Researcher: The target is the phage integrase SAM-like domain-containing protein from Staphylococcus epidermidis.

Target sequence: MLLKNESSLASWIDKYLEVYRKDKISNSTYQNELFIKNRILRYFGKVLIKDITPIMYQQFLNWLKEENYARSTANQSRLLLNNVLKKAYMQGAIETNLSTDCMLPYYKPQKNTMVRSK

Starting minibinder: MSEEEKAIRKAIKEAGHPGFVTIYDDYVHVQVMDKNGDPGEPVFDVEFDTIEEALEAVIEYLNQ

In silico complex, binder last:
Amino acid sequence: MLLKNESSLASWIDKYLEVYRKDKISNSTYQNELFIKNRILRYFGKVLIKDITPIMYQQFLNWLKEENYARSTANQSRLLLNNVLKKAYMQGAIETNLSTDCMLPYYKPQKNTMVRSK
Amino acid sequence: MSEEEKAIRKAIKEAGHPGFVTIYDDYVHVQVMDKNGDPGEPVFDVEFDTIEEALEAVIEYLNQ
């Protein structure tokens, strides 16, 4: 089944995880990738993948810092989303490879600091 | 796996949290996930210069 009519970011992440990840990585890593999916979708909601722009993607990366995730946590989100967007681009669902130009914001060097509170 | 890494993983698990420890060339990243509300959200998400600092901080956090 082609994904033309199921064009949401959520559906693309789900297919990516099922097709390329679920049976190819450890259960612990897969659980973390499910958490990353939920984090991405908390920001983007039910957005259509074709409607995502470079500015929207950069705003998402900035939002991760604003929410006090560590840089490495934000980078995990960036890497998963980049892979999904690259697959969508390669399959013709989007016209631009969004994974190439967006950057994490600057993070101050910090040690032994709890980044998030309950 | 170092003894410190094993101790971190054990402490998080015994406290009932999902958790992740990632060791990079020059730092360590520890995530302790929420066990009560949104388990996909970290309640502790910190980078450390060394695994020894990570162990000390994680134990302190979990014992509060």

Modeller: All structures and outcomes here are computed predictions, not experimental measurements.

Researcher: Binder H29 rests against target S72 and T73, hydrogen-bonding to the latter, and binder D38 forms a salt bridge with target R42. Is binding diminished in the H29->N, D38->W variant?

Modeller: Yes, predicted binding is greatly diminished. No reliable pose emerges. Losing the histidine's contacts or the charge pair could be responsible.

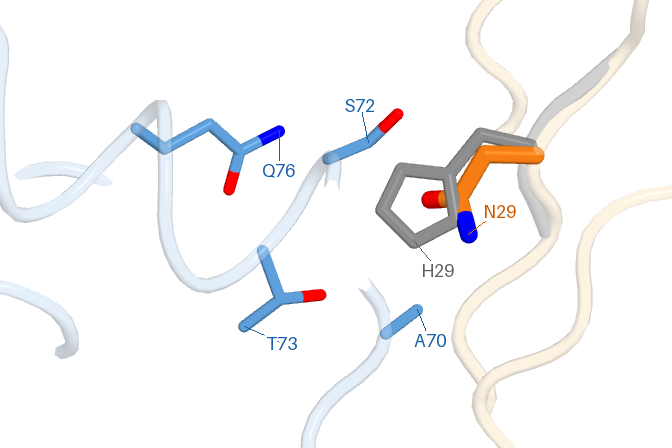
H29->N, overlaid on the earlier pose, with the old side chain gray, the new one orange and target A70, S72, T73 and Q76 blue. Throughout, dashed lines are the polar contacts of just the one model drawn; some don't hold up in repeat predictions, and the text doesn't count them.

Researcher: Binder E47 lies against target A70 and hydrogen-bonds to S72. Before I put E47->D on the order sheet, does it hurt binding?

Modeller: No, it is predicted to help, and joins the parent sequence. D47 keeps the bonds to target S72 and adds one to the R71 backbone as the pose shifts. The shorter side chain probably seats its carboxylate better at the start of that helix.

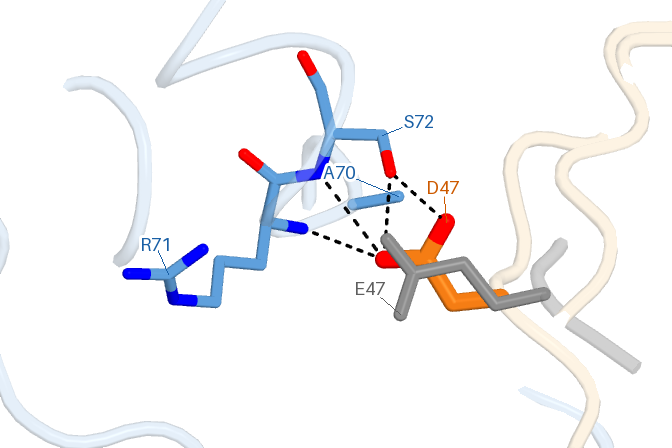
E47->D beside target A70, R71 and S72.

Researcher: Binder Q31 hydrogen-bonds to target T73. Tag the Q31->S variant: better, worse or tie.

Modeller: Worse, by a large computed margin. Serine only grazes T73, the pose moves, and binder E41 loses its salt bridge to target R39. Serine seems too short to span the gap from the binder's second strand.

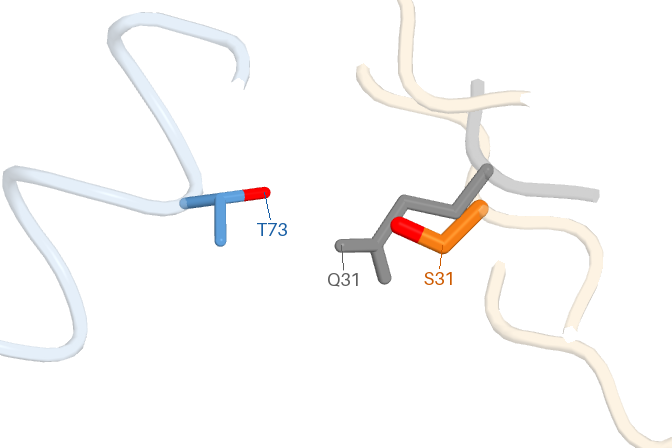
Q31->S beside target T73.

Researcher: In a binder loop, D38 now just brushes target R42, and the G40 backbone hydrogen-bonds to target R39. Can I order D38->N with G40->W without worrying about losing binding?

Modeller: Yes, binding is expected to improve, and both enter the parent sequence. W40 keeps the backbone bond and lies against target F35 and N38, while N38 of the binder makes no lasting contact. A large ring covering this target helix plausibly explains the gain, though neither substitution is tested alone.

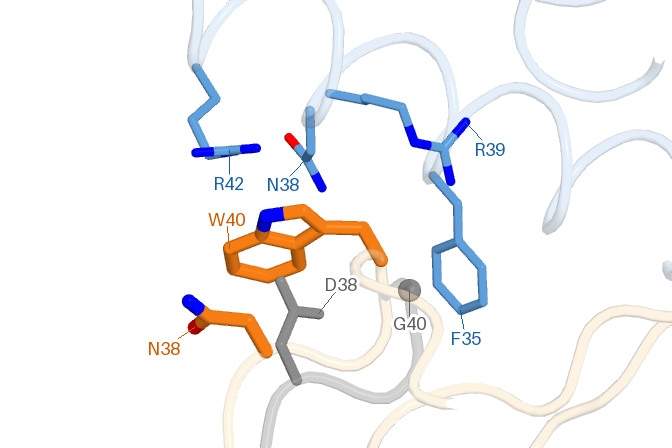
G40->W and D38->N with target F35, N38, R39 and R42.

Researcher: Binder Y24 skims target S72 and Q76, and binder M33 leans on target F35. Is the Y24->R, M33->Q variant a stronger binder?

Modeller: No, it is predicted to bind about as well, so the parent sequence stays. Binder R24 has no stable partner, but Q33 still meets target F35, perhaps because glutamine is close to methionine in size.

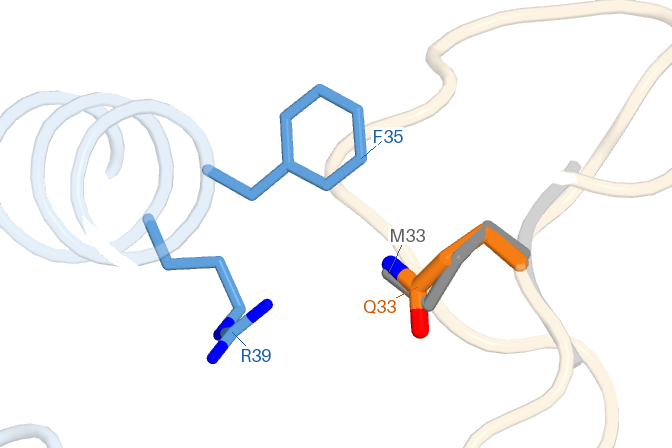
M33->Q near target F35 and R39.

Researcher: Binder P18 grazes target F35, while binder D47 hydrogen-bonds to target R71, S72 and N112. Tell me plainly whether P18->V with D47->N helps or harms binding.

Modeller: Harms, severely, in the prediction. The binder cannot be placed reliably. I suspect the lost charge, since backbone amides at a helix start favor a carboxylate, but the valine may contribute.

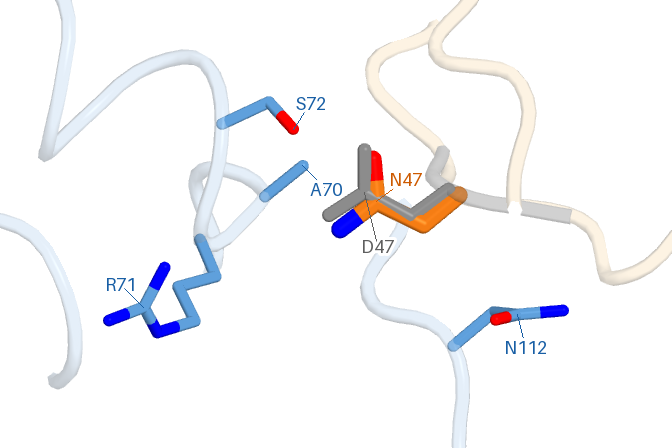
D47->N, overlaid on the earlier pose, with target A70, R71, S72 and N112.

Researcher: Binder M33 sits against target F35. Is binding diminished in the M33->R variant?

Modeller: Yes, modelled binding is diminished. Arginine keeps that contact and hydrogen-bonds to target N32, but binder F20 loses its packing against F35. That loss, or a positive charge near target R39, may outweigh the new bond.

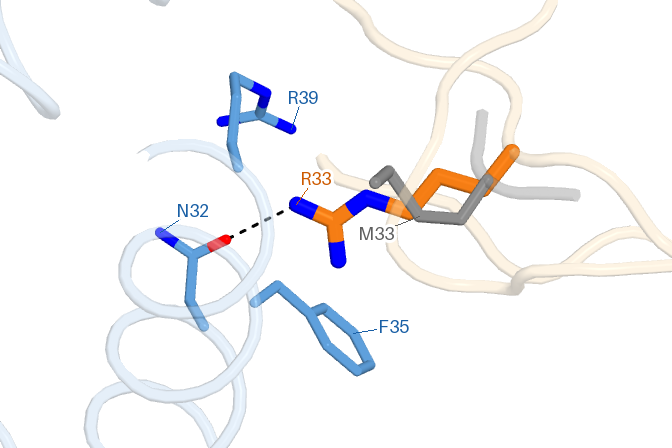
M33->R among target N32, F35 and R39.

Researcher: Binder Q31 bonds to target T73, and binder P39 rests on target F35. Before I order Q31->S with P39->V, does the pair hurt binding?

Modeller: Yes, predicted binding suffers badly. The serine has no steady contact and the valine hardly reaches F35. Q31->S is already damaging alone, so it could account for the drop.

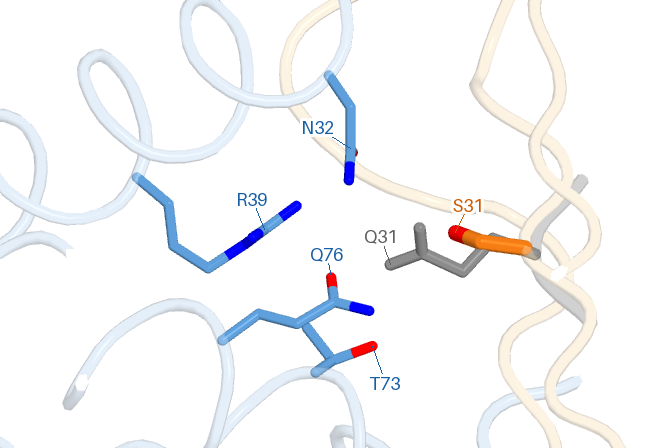
Q31->S with target N32, R39, T73 and Q76.

Researcher: Binder P18 and F48 lightly touch target F35 and N112, respectively. Tag P18->L with F48->M: better, worse or tie.

Modeller: Worse, and the predicted drop is large. There is no trustworthy pose, and such light original contacts do not explain why.

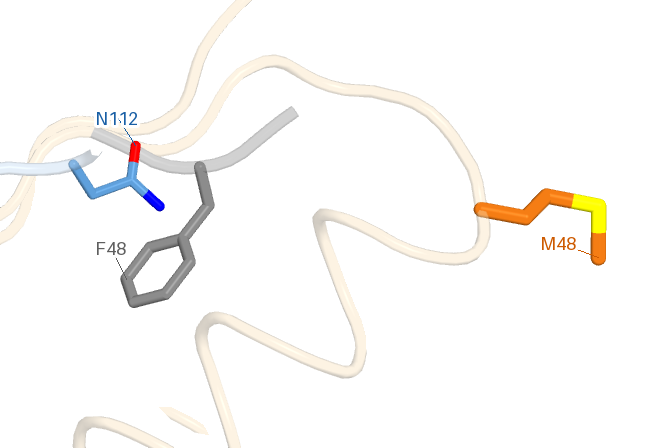
F48->M, overlaid on the earlier pose, beside target N112.

Researcher: Binder F44, on the third strand, brushes target M114 and V115; binder Y61, on the second helix, meets target K118. Can I order F44->W with Y61->F without losing binding?

Modeller: No, computed binding drops sharply. Neither new residue holds a target contact. Tryptophan may be too bulky beside this target strand, or the tyrosine hydroxyl may matter.

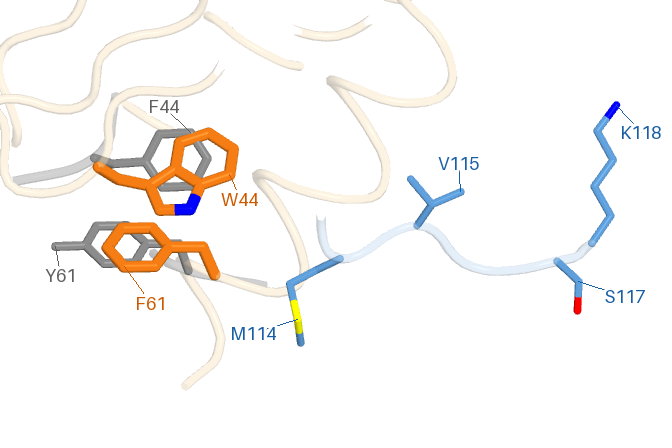
F44->W and Y61->F with target M114, V115, S117 and K118.

Researcher: Starting from those same contacts, is the F44->K, Y61->R variant a stronger binder?

Modeller: No, it is predicted to be far weaker. Both positions disengage, the pose shifts, and binder W40 leaves target F35 and N38. Positive charges probably suit a target segment bearing R116 and K118 poorly.

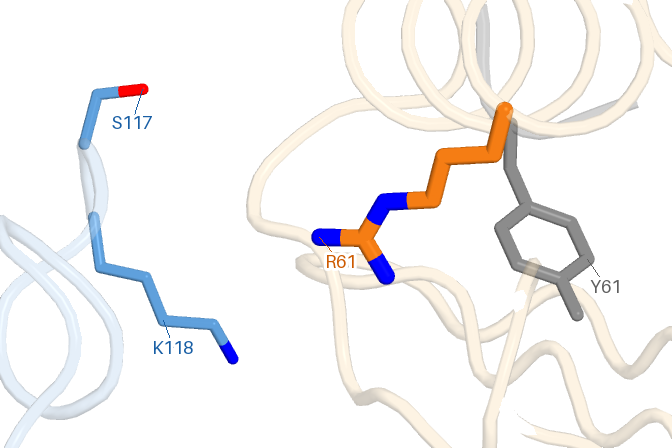
Y61->R near target S117 and K118.

Researcher: Binder Q31 bonds to target T73, and binder Y61 lies against target K118. Plainly, does Q31->V with Y61->R help or harm?

Modeller: It harms predicted binding greatly. Valine scarcely reaches T73, arginine finds no steady partner, and the pose moves. Short reach at 31 and the lost ring at 61 are both plausible causes.

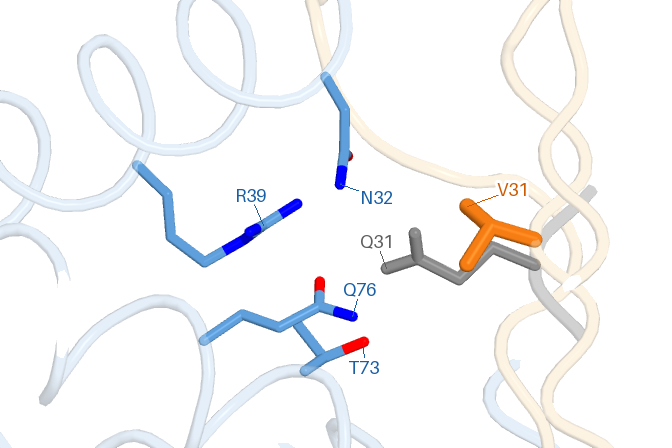
Q31->V with target N32, R39, T73 and Q76.

Researcher: Binder Y27 hydrogen-bonds from a loop to target S72, and binder F44 skims target M114 and V115. Is binding diminished with Y27->F and F44->M?

Modeller: No, it is essentially undiminished in the model, and the parent sequence stays. Binder F27 only brushes target S72, while the methionine settles against target V115. The hydroxyl's bond looks dispensable, unless the new packing offsets its loss.

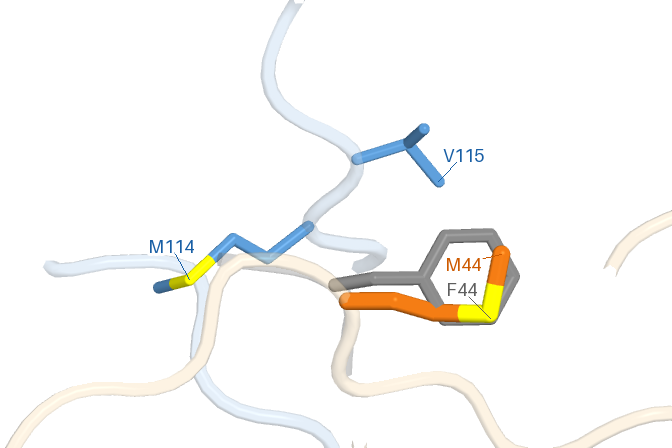
F44->M beside target M114 and V115.

Researcher: Binder P18 grazes target F35, and binder Q31 bonds to target T73. Before P18->I and Q31->M go on the order sheet, do they hurt binding?

Modeller: No, they actually help predicted binding, and both join the parent sequence. Binder I18 nestles against the target's Q31 and F35. Binder M31 gives up the hydrogen bond and lightly touches target N32, R39 and T73. Added nonpolar packing may drive the gain, and length may matter more than polarity at 31, but the effects are not separated.

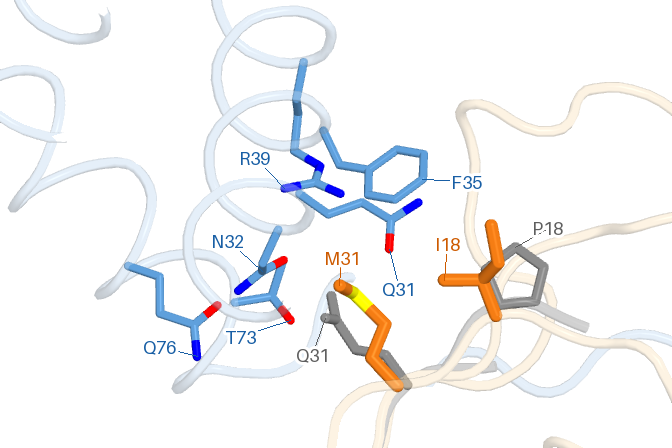
Q31->M and P18->I with target Q31, N32, F35, R39 and T73.

Researcher: Binder H29 engages target S72 and T73, and binder W40 covers target F35 and N38. Tag H29->L with W40->Y: better, worse or tie.

Modeller: Worse, by a wide predicted margin, with no dependable pose. Leucine cannot reproduce histidine's hydrogen bonding and tyrosine offers a smaller ring; either could matter.

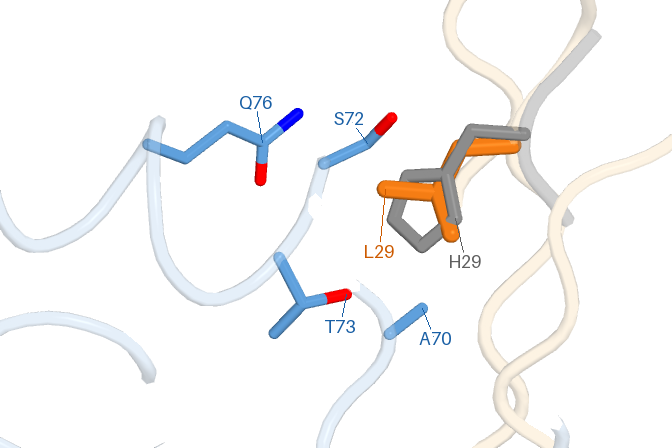
H29->L with target A70, S72, T73 and Q76.

Researcher: Binder Y27 now only brushes target S72, and binder V32, on the second strand, has no stable target contact. Can I order Y27->L with V32->I without worrying about binding?

Modeller: Yes, binding is expected to improve, and the parent sequence takes both. Leucine still just brushes S72 and isoleucine gains no partner, so the contacts leave the gain unexplained.

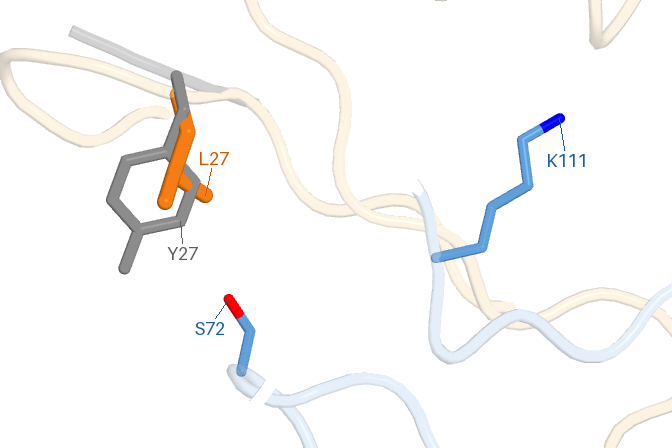
Y27->L near target S72 and K111.

Researcher: Binder W40 covers target F35 and N38. Binder D45 lies against target Y69 and A70 and hydrogen-bonds to A70, T73 and, backbone to backbone, M114. Is the W40->Y, D45->M variant stronger?

Modeller: No, it is modelled as a much weaker binder, without a credible pose. Methionine cannot replace aspartate's side-chain bonds, a likely cost, although W40->Y also features in an earlier large loss.

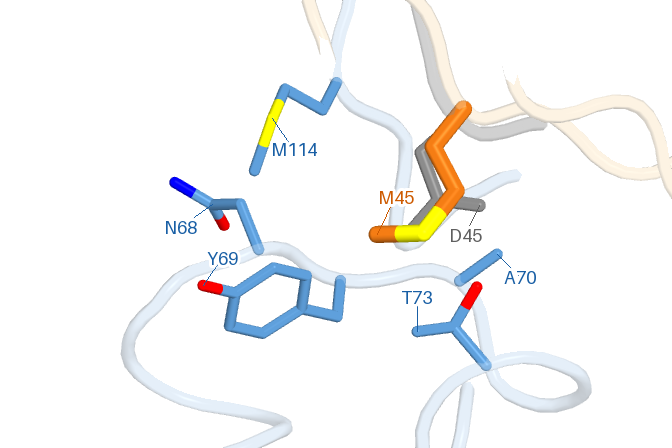
D45->M, overlaid on the earlier pose, with target Y69, A70, T73 and M114.

Researcher: Binder E41 forms a salt bridge with target R42 and a hydrogen bond with Y69; its loop neighbor P42 sits against target Y69 and M114. Tell me plainly whether E41->R with P42->T helps or harms.

Modeller: Harms, and heavily, by prediction. Arginine merely grazes target K118, threonine keeps only Y69, and binder V43 loses its backbone bond to target R116 as the pose shifts. Reversing the charge beside target R42 or loosening the loop may be to blame.

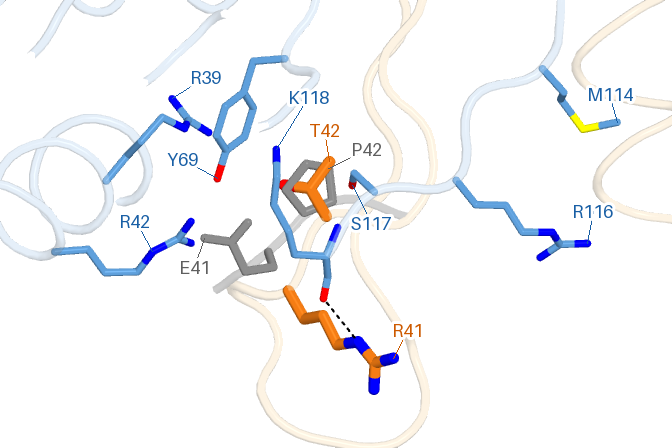
P42->T and E41->R with target R42, Y69, M114, R116 and K118.

Researcher: Binder P42 contacts target Y69 and M114, and binder F44 now rests on target V115. Is binding diminished with P42->I and F44->W?

Modeller: Yes, predicted binding is greatly diminished. Isoleucine retains only Y69, tryptophan just skims target T113, and binder V43 again loses its bond to target R116. Proline may help align the strands, though tryptophan's bulk could also disturb them.

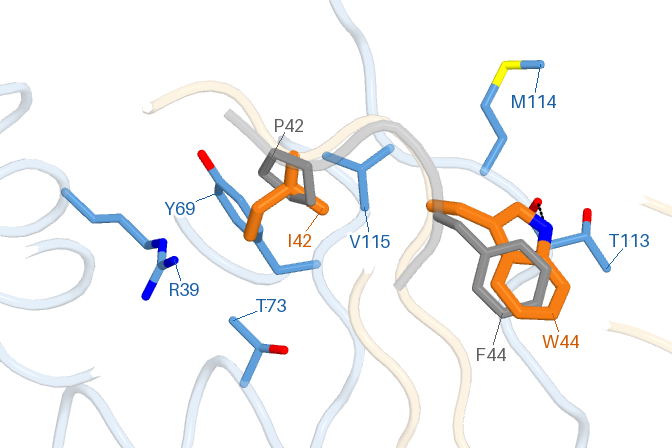
P42->I and F44->W with target Y69, T113, M114 and V115.

Researcher: Which design is best overall?

Modeller: The one carrying P18->I, Y27->L, Q31->M, V32->I, D38->N, G40->W and E47->D. It is predicted to bind far better than the start, with a confidently modelled interface.

Its sequence: MSEEEKAIRKAIKEAGHIGFVTIYDDLVHVMIMDKNGNPWEPVFDVDFDTIEEALEAVIEYLNQ

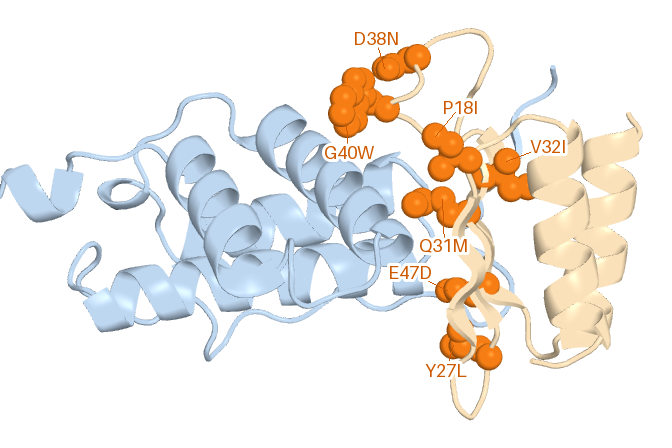
The final complex, with the target pale blue, the binder pale orange and side chains that differ from the start as orange spheres.

Researcher: What does this target want from a binder?

Modeller: The predictions favor nonpolar cover around target F35, supplied by binder I18, F20, M33 and W40. Around target A70 to T73 they favor hydrogen-bonding side chains: binder H29, D45 and D47, with aspartate preferred to glutamate at 47. Binder position 31 appears to need a long side chain, and acidic E41 complements target R42.

Along target M114 to K118, they favor backbone pairing through binder V43 and D45, supported by proline at 42, phenylalanine or methionine at 44, and tyrosine at 61.

They disfavor short side chains at binder position 31, tryptophan at 44, replacing H29 or either of those aspartates, and positive charge at 33, 41, 44 or 61, near the target's arginines and lysines. Most of these preferences come from paired substitutions, so each position's share remains an inference.